Scientist: How does an antibody grip a helical surface crowded with lysines and arginines, whose charged tips favor water while their long stems are greasy? That is the problem posed by 30S ribosomal protein S20 from Rubrivirga. The binder is an Fv, with its heavy chain (HC) and light chain (LC) each numbered sequentially.

The target sequence: MPQHKSAAKRVRQDAKRRLRNRYQKVRLRTLVKEIQSETDPADAQAKLNAAKAQIDRLAGRRVVHPNTAARVKSQLERHVQTLG

The starting Fv: VH: QVQLQESGPGLVKPSETLSLTCTVSGGSLSPLGKLWGWIRQPPGKGLEWIGSIFATGSTTYNPSLKSRVTISVDTSKNQFSLKMNSMTAADTAVYYCAREGFGGLDSDSGVTFDPFAYWGQGTLVTVSS VL: QSALTQPPSVSGAPGQRVAISCTGSSANIGDSDDVHWYQQLPRTAPKLLIYGNSKRPSGVPDRFSGSQSGTSASLVITGLQPEDEADYFCQSVDISTESLVFGTGTKVTVL

In silico complex, binder last:
Amino acid sequence: MPQHKSAAKRVRQDAKRRLRNRYQKVRLRTLVKEIQSETDPADAQAKLNAAKAQIDRLAGRRVVHPNTAARVKSQLERHVQTLG
Amino acid sequence: QVQLQESGPGLVKPSETLSLTCTVSGGSLSPLGKLWGWIRQPPGKGLEWIGSIFATGSTTYNPSLKSRVTISVDTSKNQFSLKMNSMTAADTAVYYCAREGFGGLDSDSGVTFDPFAYWGQGTLVTVSS
Amino acid sequence: QSALTQPPSVSGAPGQRVAISCTGSSANIGDSDDVHWYQQLPRTAPKLLIYGNSKRPSGVPDRFSGSQSGTSASLVITGLQPEDEADYFCQSVDISTESLVFGTGTKVTVL
């Protein structure tokens, strides 16, 4: 039955998406923590520049809400500014 | 270039605990969001994933090994480690550390789950009385 | 349950084509799942050969190609060279166990 095949495919696709999103959310938390713990202004700025692209990709793929992505970027920008 | 090197004892007695360390050189253990892994290969056999860790300490483990495995990270020494309890002869293997290759996000590469692109040379661990 | 099945060995003469199958289940190899392939030369660590079913890292010759269909993947070597004599492993993610799974391995012999 076509309906049974579609339901089974959707369940597998949802499970894959959940596992991928779990990994990507951990990566986001890792990015945030690495920048917040960096004390050298030049290194922190370099990490921030790389992280913005990655955060935007997560928002574009709807792994995180665009408002969350914007807030996280703003928080990191302010943190890096306090270093120098 | 990122280079990985396993270190630890080559011989472990049955029921004892294996402790291995992977030292990272030519790069930082704390690159943005990279996954670091342990994989083993019994002599003449295939590869088995043991577990993985982010620099933040977040881990995932092979469910069949999870009850006796701990992976940890020491960013100040640029190292991550494997601890495996209750070793038996079946645990005799070459143990590899590795790092994922492509940044870990679905980037321009188009992959959902990144491969391990950087591997240590491996260290043989024999479990023998 | 979680291992991917590969033939134990395949062989070919220099210049010939060989193919290595990698068979799994819907929980690991399926449509749009990423299958990776590793080459392991004797007494060395594995080396990434193919990723994302069919993509080659920089430095891997175009005589190595990969494909995926249904619950199976395939690695093809054309123009077989003596240095291709190695073990080859496929790898996928198994969503039912949330773990990385490797194939049983295939030894390629160059005659």

Colleague: All structures and binding effects here come from computation, not measurement. Each variant is compared with the template, the best design so far.

Scientist: What does HC Thr56Ser + LC Ser32Asp do, in CDR-H2 and CDR-L1?

Colleague: It outperforms the starting design in silico and becomes the template. HC Ser56 keeps the hydrogen bond to target Thr30 but gives up packing against Lys33. LC Asp32 finds no lasting partner, though its neighbor Asp31 gains a salt bridge to target Arg12. Extra negative charge may suit this basic stretch, but the two effects cannot be separated.

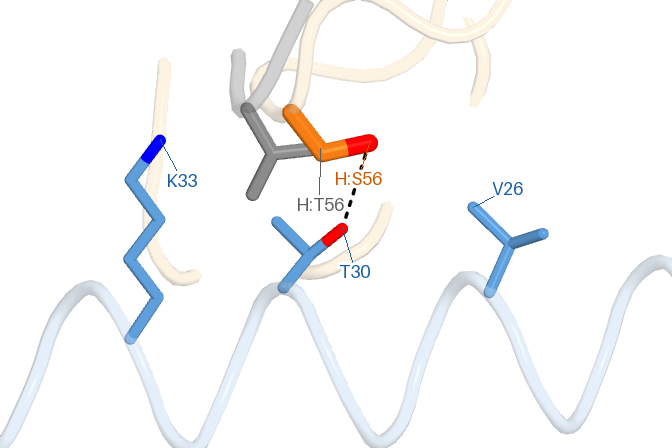
HC Thr56Ser near target Val26, Thr30 and Lys33, with the old side chain gray, the new one orange and target residues blue. Dashes in these pictures mark polar contacts in a single prediction; the description keeps to bonds found in a majority of the models.

Scientist: And HC Phe54Thr + LC Ser26Leu?

Colleague: That is predicted to be very harmful, leaving no reliable model of the complex. In the template, HC Phe54 of CDR-H2 lies against target Tyr23, Val26 and Arg27, while LC Ser26 of CDR-L1 only grazes Arg12. Losing the broad aromatic face is the likelier cause, though neither mutation is tested alone.

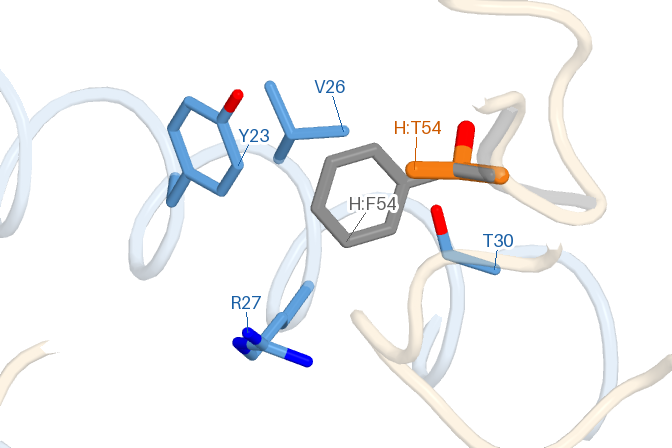
HC Phe54Thr, overlaid on the template's pose, with target Tyr23, Val26, Arg27 and Thr30.

Scientist: What about HC Gly33Leu + HC Ser107Phe + LC Asp33Leu?

Colleague: It underperforms badly in silico, with no dependable binding geometry. The template's HC Gly33, in CDR-H1, hydrogen-bonds through its backbone to target Arg27, HC Ser107 in CDR-H3 brushes Arg57, and LC Asp33 pairs with Lys16. The variant removes that salt bridge and adds hydrophobic bulk, and either could be responsible.

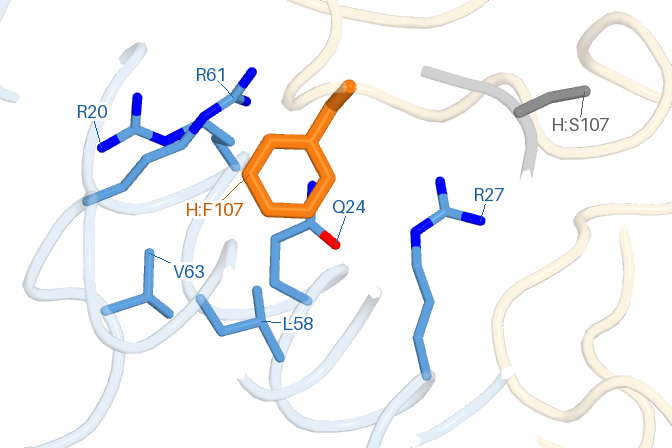
HC Ser107Phe, superimposed on the template's pose, among target Arg20, Gln24, Arg27, Leu58, Arg61 and Val63.

Scientist: How does LC Ile29Tyr + LC Ile95Pro + LC Glu98Trp fare?

Colleague: The prediction is again severely harmful, and the Fv cannot be placed with confidence. Ile29 in CDR-L1 hardly meets the target, but in CDR-L3, Ile95 rests on target Ala15 and Lys16, and Glu98 lies along Leu19 while pairing with Arg22. Tryptophan cannot supply that charge and proline may distort the loop, though the blame cannot be assigned.

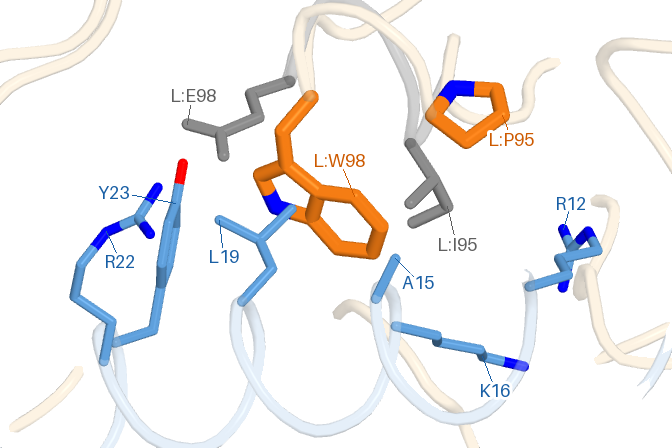
LC Glu98Trp and LC Ile95Pro, laid over the template's pose, near target Ala15, Lys16, Leu19 and Arg22.

Scientist: What happens with HC Gly33Ala alone?

Colleague: It is predicted to be helpful and is carried forward. The backbone hydrogen bond to target Arg27 survives, and the residue now nestles against Arg27, Thr30 and Leu31. The methyl group probably fills a small gap that glycine leaves open.

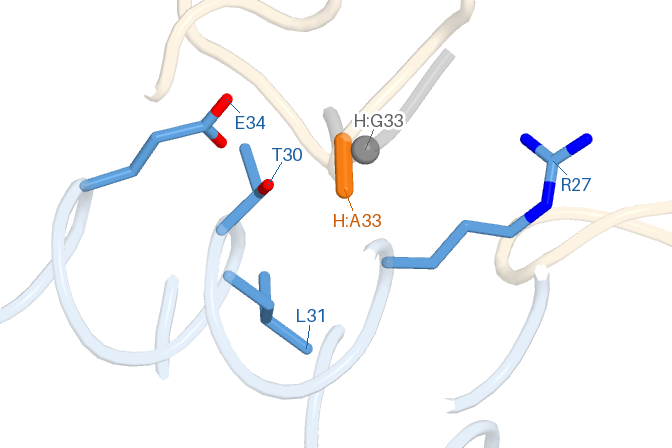
HC Gly33Ala with target Arg27, Thr30, Leu31 and Glu34.

Scientist: And HC Ala55Ser, in CDR-H2?

Colleague: This variant outperforms the template in silico and replaces it. Alanine only skims target Thr30 and Glu34, whereas serine hydrogen-bonds to Glu34. A small donor facing a carboxylate plausibly explains the gain, although contacts also shift elsewhere, including some lost between CDR-L1 and target Arg12.

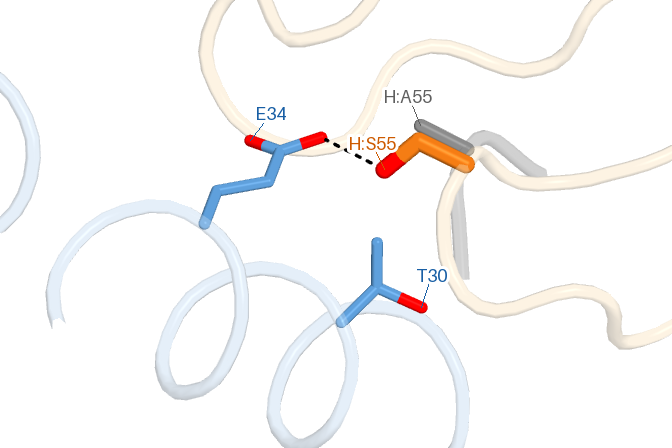
HC Ala55Ser beside target Thr30 and Glu34.

Scientist: What does HC Lys34His do in CDR-H1?

Colleague: It is predicted to be strongly harmful. Both residues make only glancing contact with target Arg27, so the contacts do not explain the loss. Lysine may support the shape of the loop, but that is conjecture.

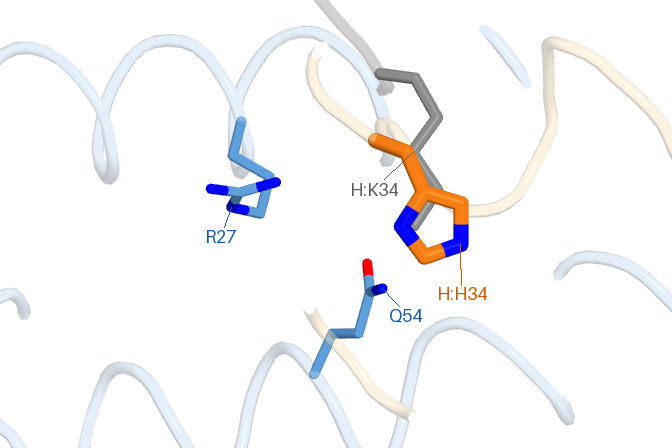
HC Lys34His near target Arg27 and Gln54.

Scientist: How about HC Pro31Ala + HC Thr112Met + LC Asp32Glu?

Colleague: Together they are predicted to be helpful, and all three enter the template. LC Glu32 trades a backbone hydrogen bond to target Lys16 for packing on Gln13 and a salt bridge to Arg17, presumably through its longer reach. HC Met112 in CDR-H3 covers target Lys16 and Arg20, as threonine does, and HC Ala31 stays at the fringe near Glu34 and Lys47. This comparison cannot single out a cause.

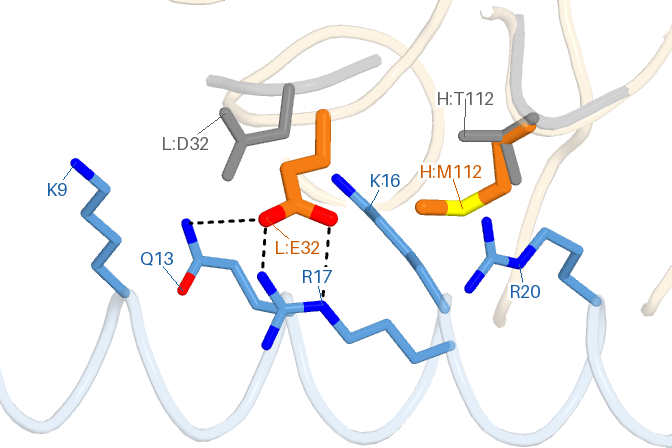
LC Asp32Glu and HC Thr112Met with target Lys9, Gln13, Lys16, Arg17 and Arg20.

Scientist: What if one is reversed, with LC Glu32Asp?

Colleague: The reversal is predicted to be harmless, with no real gain, so Glu32 stays. Aspartate loses the bridge to target Arg17 and only grazes Gln13 and Lys16. That bridge therefore seems dispensable, perhaps because exposed ion pairs gain little over contact with water.

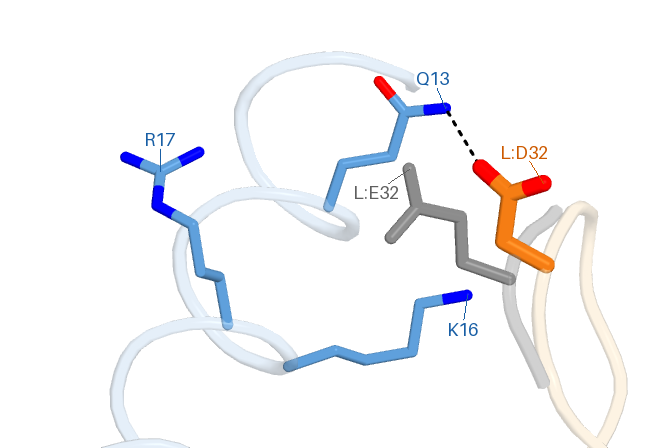
LC Glu32Asp near target Gln13, Lys16 and Arg17.

Scientist: And HC Met112Thr?

Colleague: It performs about level with the template in silico, and Met112 remains. Either side chain lies against target Lys16 and Arg20, although a few contacts elsewhere lapse with threonine. Neither reversal alone erases the earlier gain, which might come from HC Ala31 or from the combination.

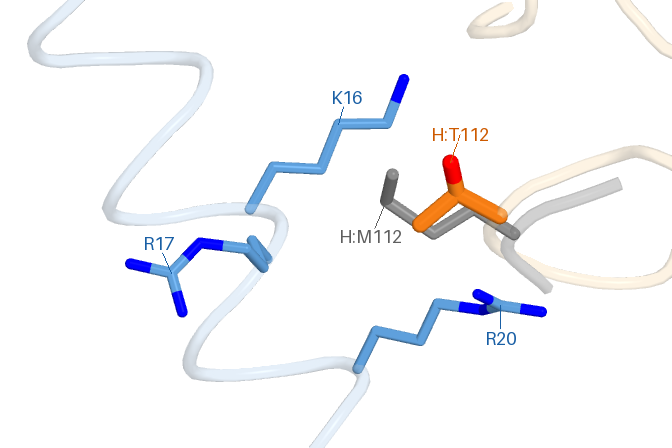
HC Met112Thr with target Lys16, Arg17 and Arg20.

Scientist: What comes of HC Glu100Asp + LC Glu32Asp?

Colleague: The pair is predicted to be harmless but no better, leaving the template unchanged. HC Asp100 in CDR-H3 preserves the salt bridge to target Arg27, while LC Asp32 loses its hold on Gln13 and Arg17. Both positions appear to accept either acid.

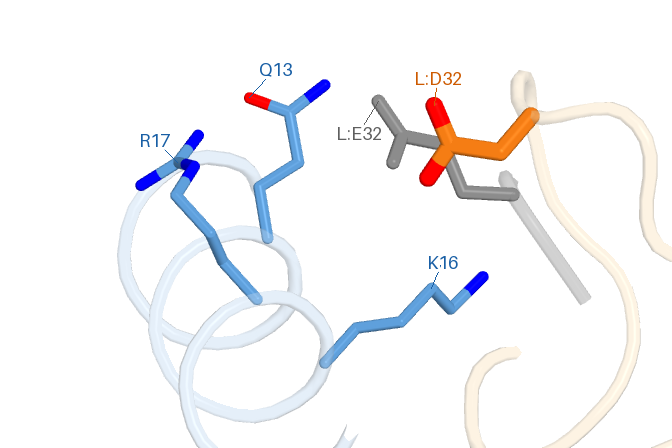
LC Glu32Asp beside target Gln13, Lys16 and Arg17.

Scientist: And HC Ala33Pro + HC Lys34Ser?

Colleague: This variant underperforms by a wide margin in silico. Proline keeps alanine's packing and its bond to target Arg27 but, having no amide hydrogen, loses the backbone bond to Glu34. HC Leu32 also loses its backbone bond to Glu34, and HC Ser30 its bond to Lys47. Ser34, like lysine, scarcely reaches Arg27. Since replacing Lys34 alone is already costly, proline need not be the culprit.

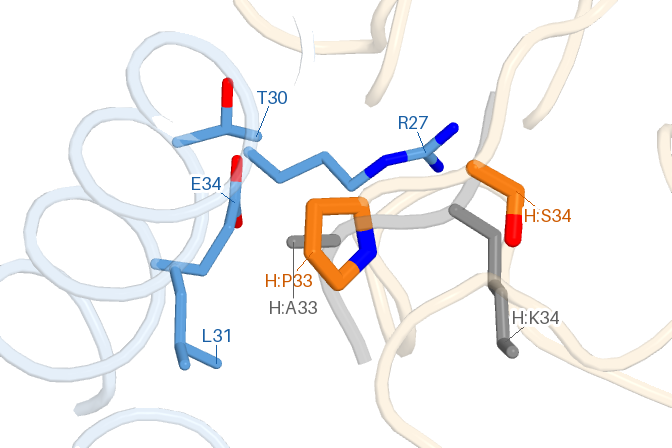
HC Ala33Pro and HC Lys34Ser with target Arg27, Thr30, Leu31 and Glu34.

Scientist: What about HC Ser30Thr, in the same loop?

Colleague: The predicted effect is neutral, so serine stays. Threonine retains the packing on target Glu34 and the backbone bond to Lys47, and adds a side-chain hydrogen bond to that lysine. The new bond may merely replace one to water.

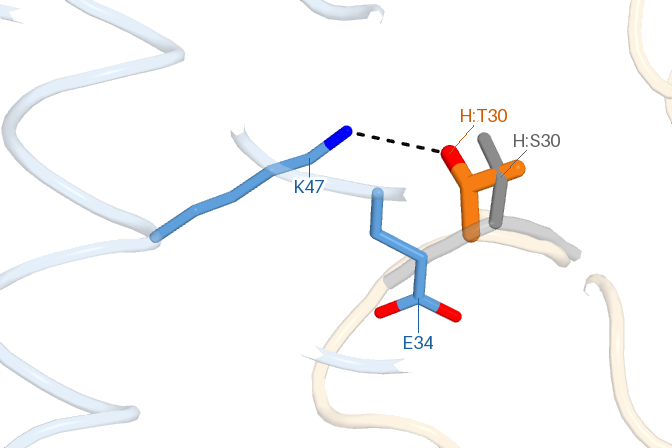
HC Ser30Thr between target Glu34 and Lys47.

Scientist: How does HC Phe54Tyr + LC Asp33Thr compare?

Colleague: It underperforms the template in silico. HC Tyr54 still covers target Tyr23, Val26, Arg27 and Thr30, but HC Thr60 loses its hydrogen bond and packing with Tyr23. LC Thr33 swaps the salt bridge to target Lys16 for a hydrogen bond. Either change could contribute.

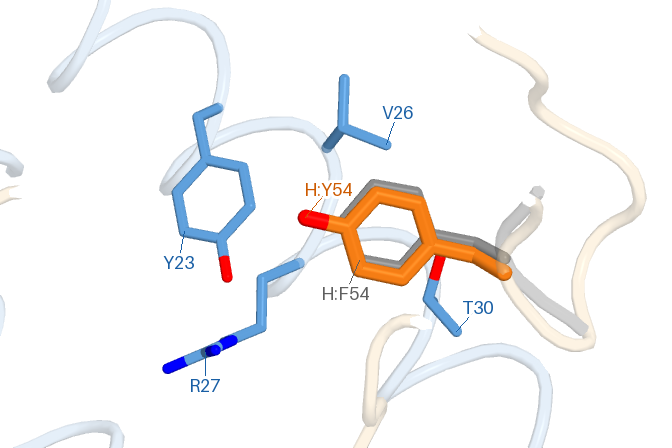
HC Phe54Tyr against target Tyr23, Val26, Arg27 and Thr30.

Scientist: And HC Phe54Tyr by itself?

Colleague: It too is predicted to be harmful, so phenylalanine stays. HC Thr60 again parts from target Tyr23, and here the ring at HC 54 loses Tyr23 as well. The added hydroxyl probably disturbs that packing. It is enough to cause a loss on its own, leaving the effect of LC Asp33Thr unresolved.

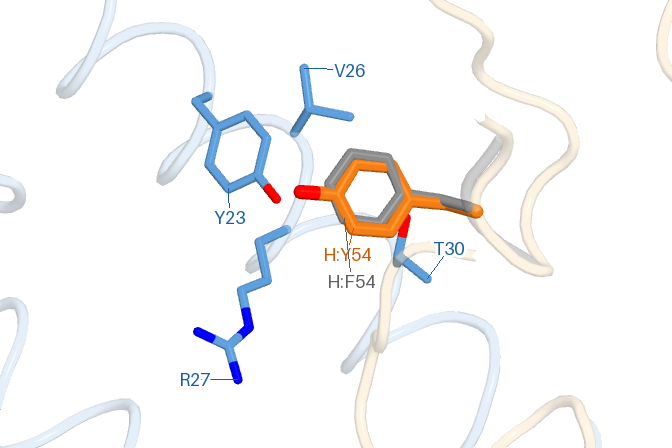
HC Phe54Tyr with target Tyr23, Val26, Arg27 and Thr30.

Scientist: Which design is best overall?

Colleague: The one carrying HC Pro31Ala + Gly33Ala + Ala55Ser + Thr56Ser + Thr112Met and LC Ser32Glu. It far outperforms the starting Fv in silico, with a confidently modelled interface.

Its sequence: VH: QVQLQESGPGLVKPSETLSLTCTVSGGSLSALAKLWGWIRQPPGKGLEWIGSIFSSGSTTYNPSLKSRVTISVDTSKNQFSLKMNSMTAADTAVYYCAREGFGGLDSDSGVMFDPFAYWGQGTLVTVSS VL: QSALTQPPSVSGAPGQRVAISCTGSSANIGDEDDVHWYQQLPRTAPKLLIYGNSKRPSGVPDRFSGSQSGTSASLVITGLQPEDEADYFCQSVDISTESLVFGTGTKVTVL

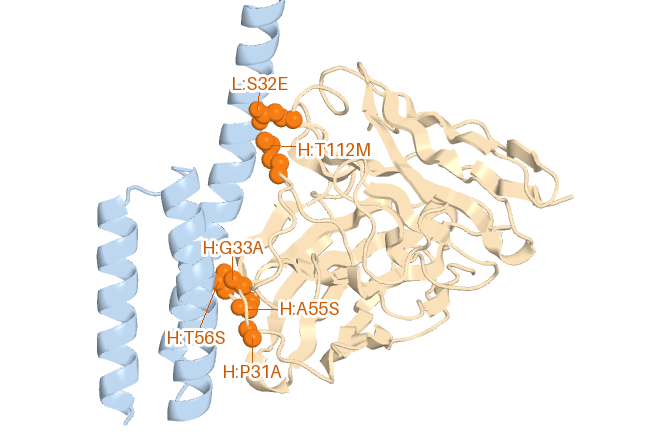
The whole final complex, with the target pale blue, the binder pale orange and side chains that differ from the start as orange spheres.

Scientist: So what does this target want from a binder?

Colleague: The predictions favor a nonpolar center with acids around it. HC Phe54 covers target Tyr23, Val26, Arg27 and Thr30, with HC Thr60 hydrogen-bonding to Tyr23, while HC Phe113 and LC Ile95 share the surface around Leu19. The clearest gains are small additions: a methyl at HC 33 and a hydroxyl at HC 55 facing target Glu34.

The modelled salt bridges join HC Glu100 to target Arg27, HC Asp108 to Arg57 and Arg61, LC Asp31 to Lys9, LC Asp33 to Lys16, and LC Glu98 to Arg22. Either acid serves at HC 100 and LC 32, as does methionine or threonine at HC 112, and serine or threonine at HC 30.

The predictions argue against tyrosine at HC 54 and against replacing HC Lys34, despite its slight contact. They also disfavor combinations that trade paired acids for bulky hydrophobic residues or remove the ring at HC 54.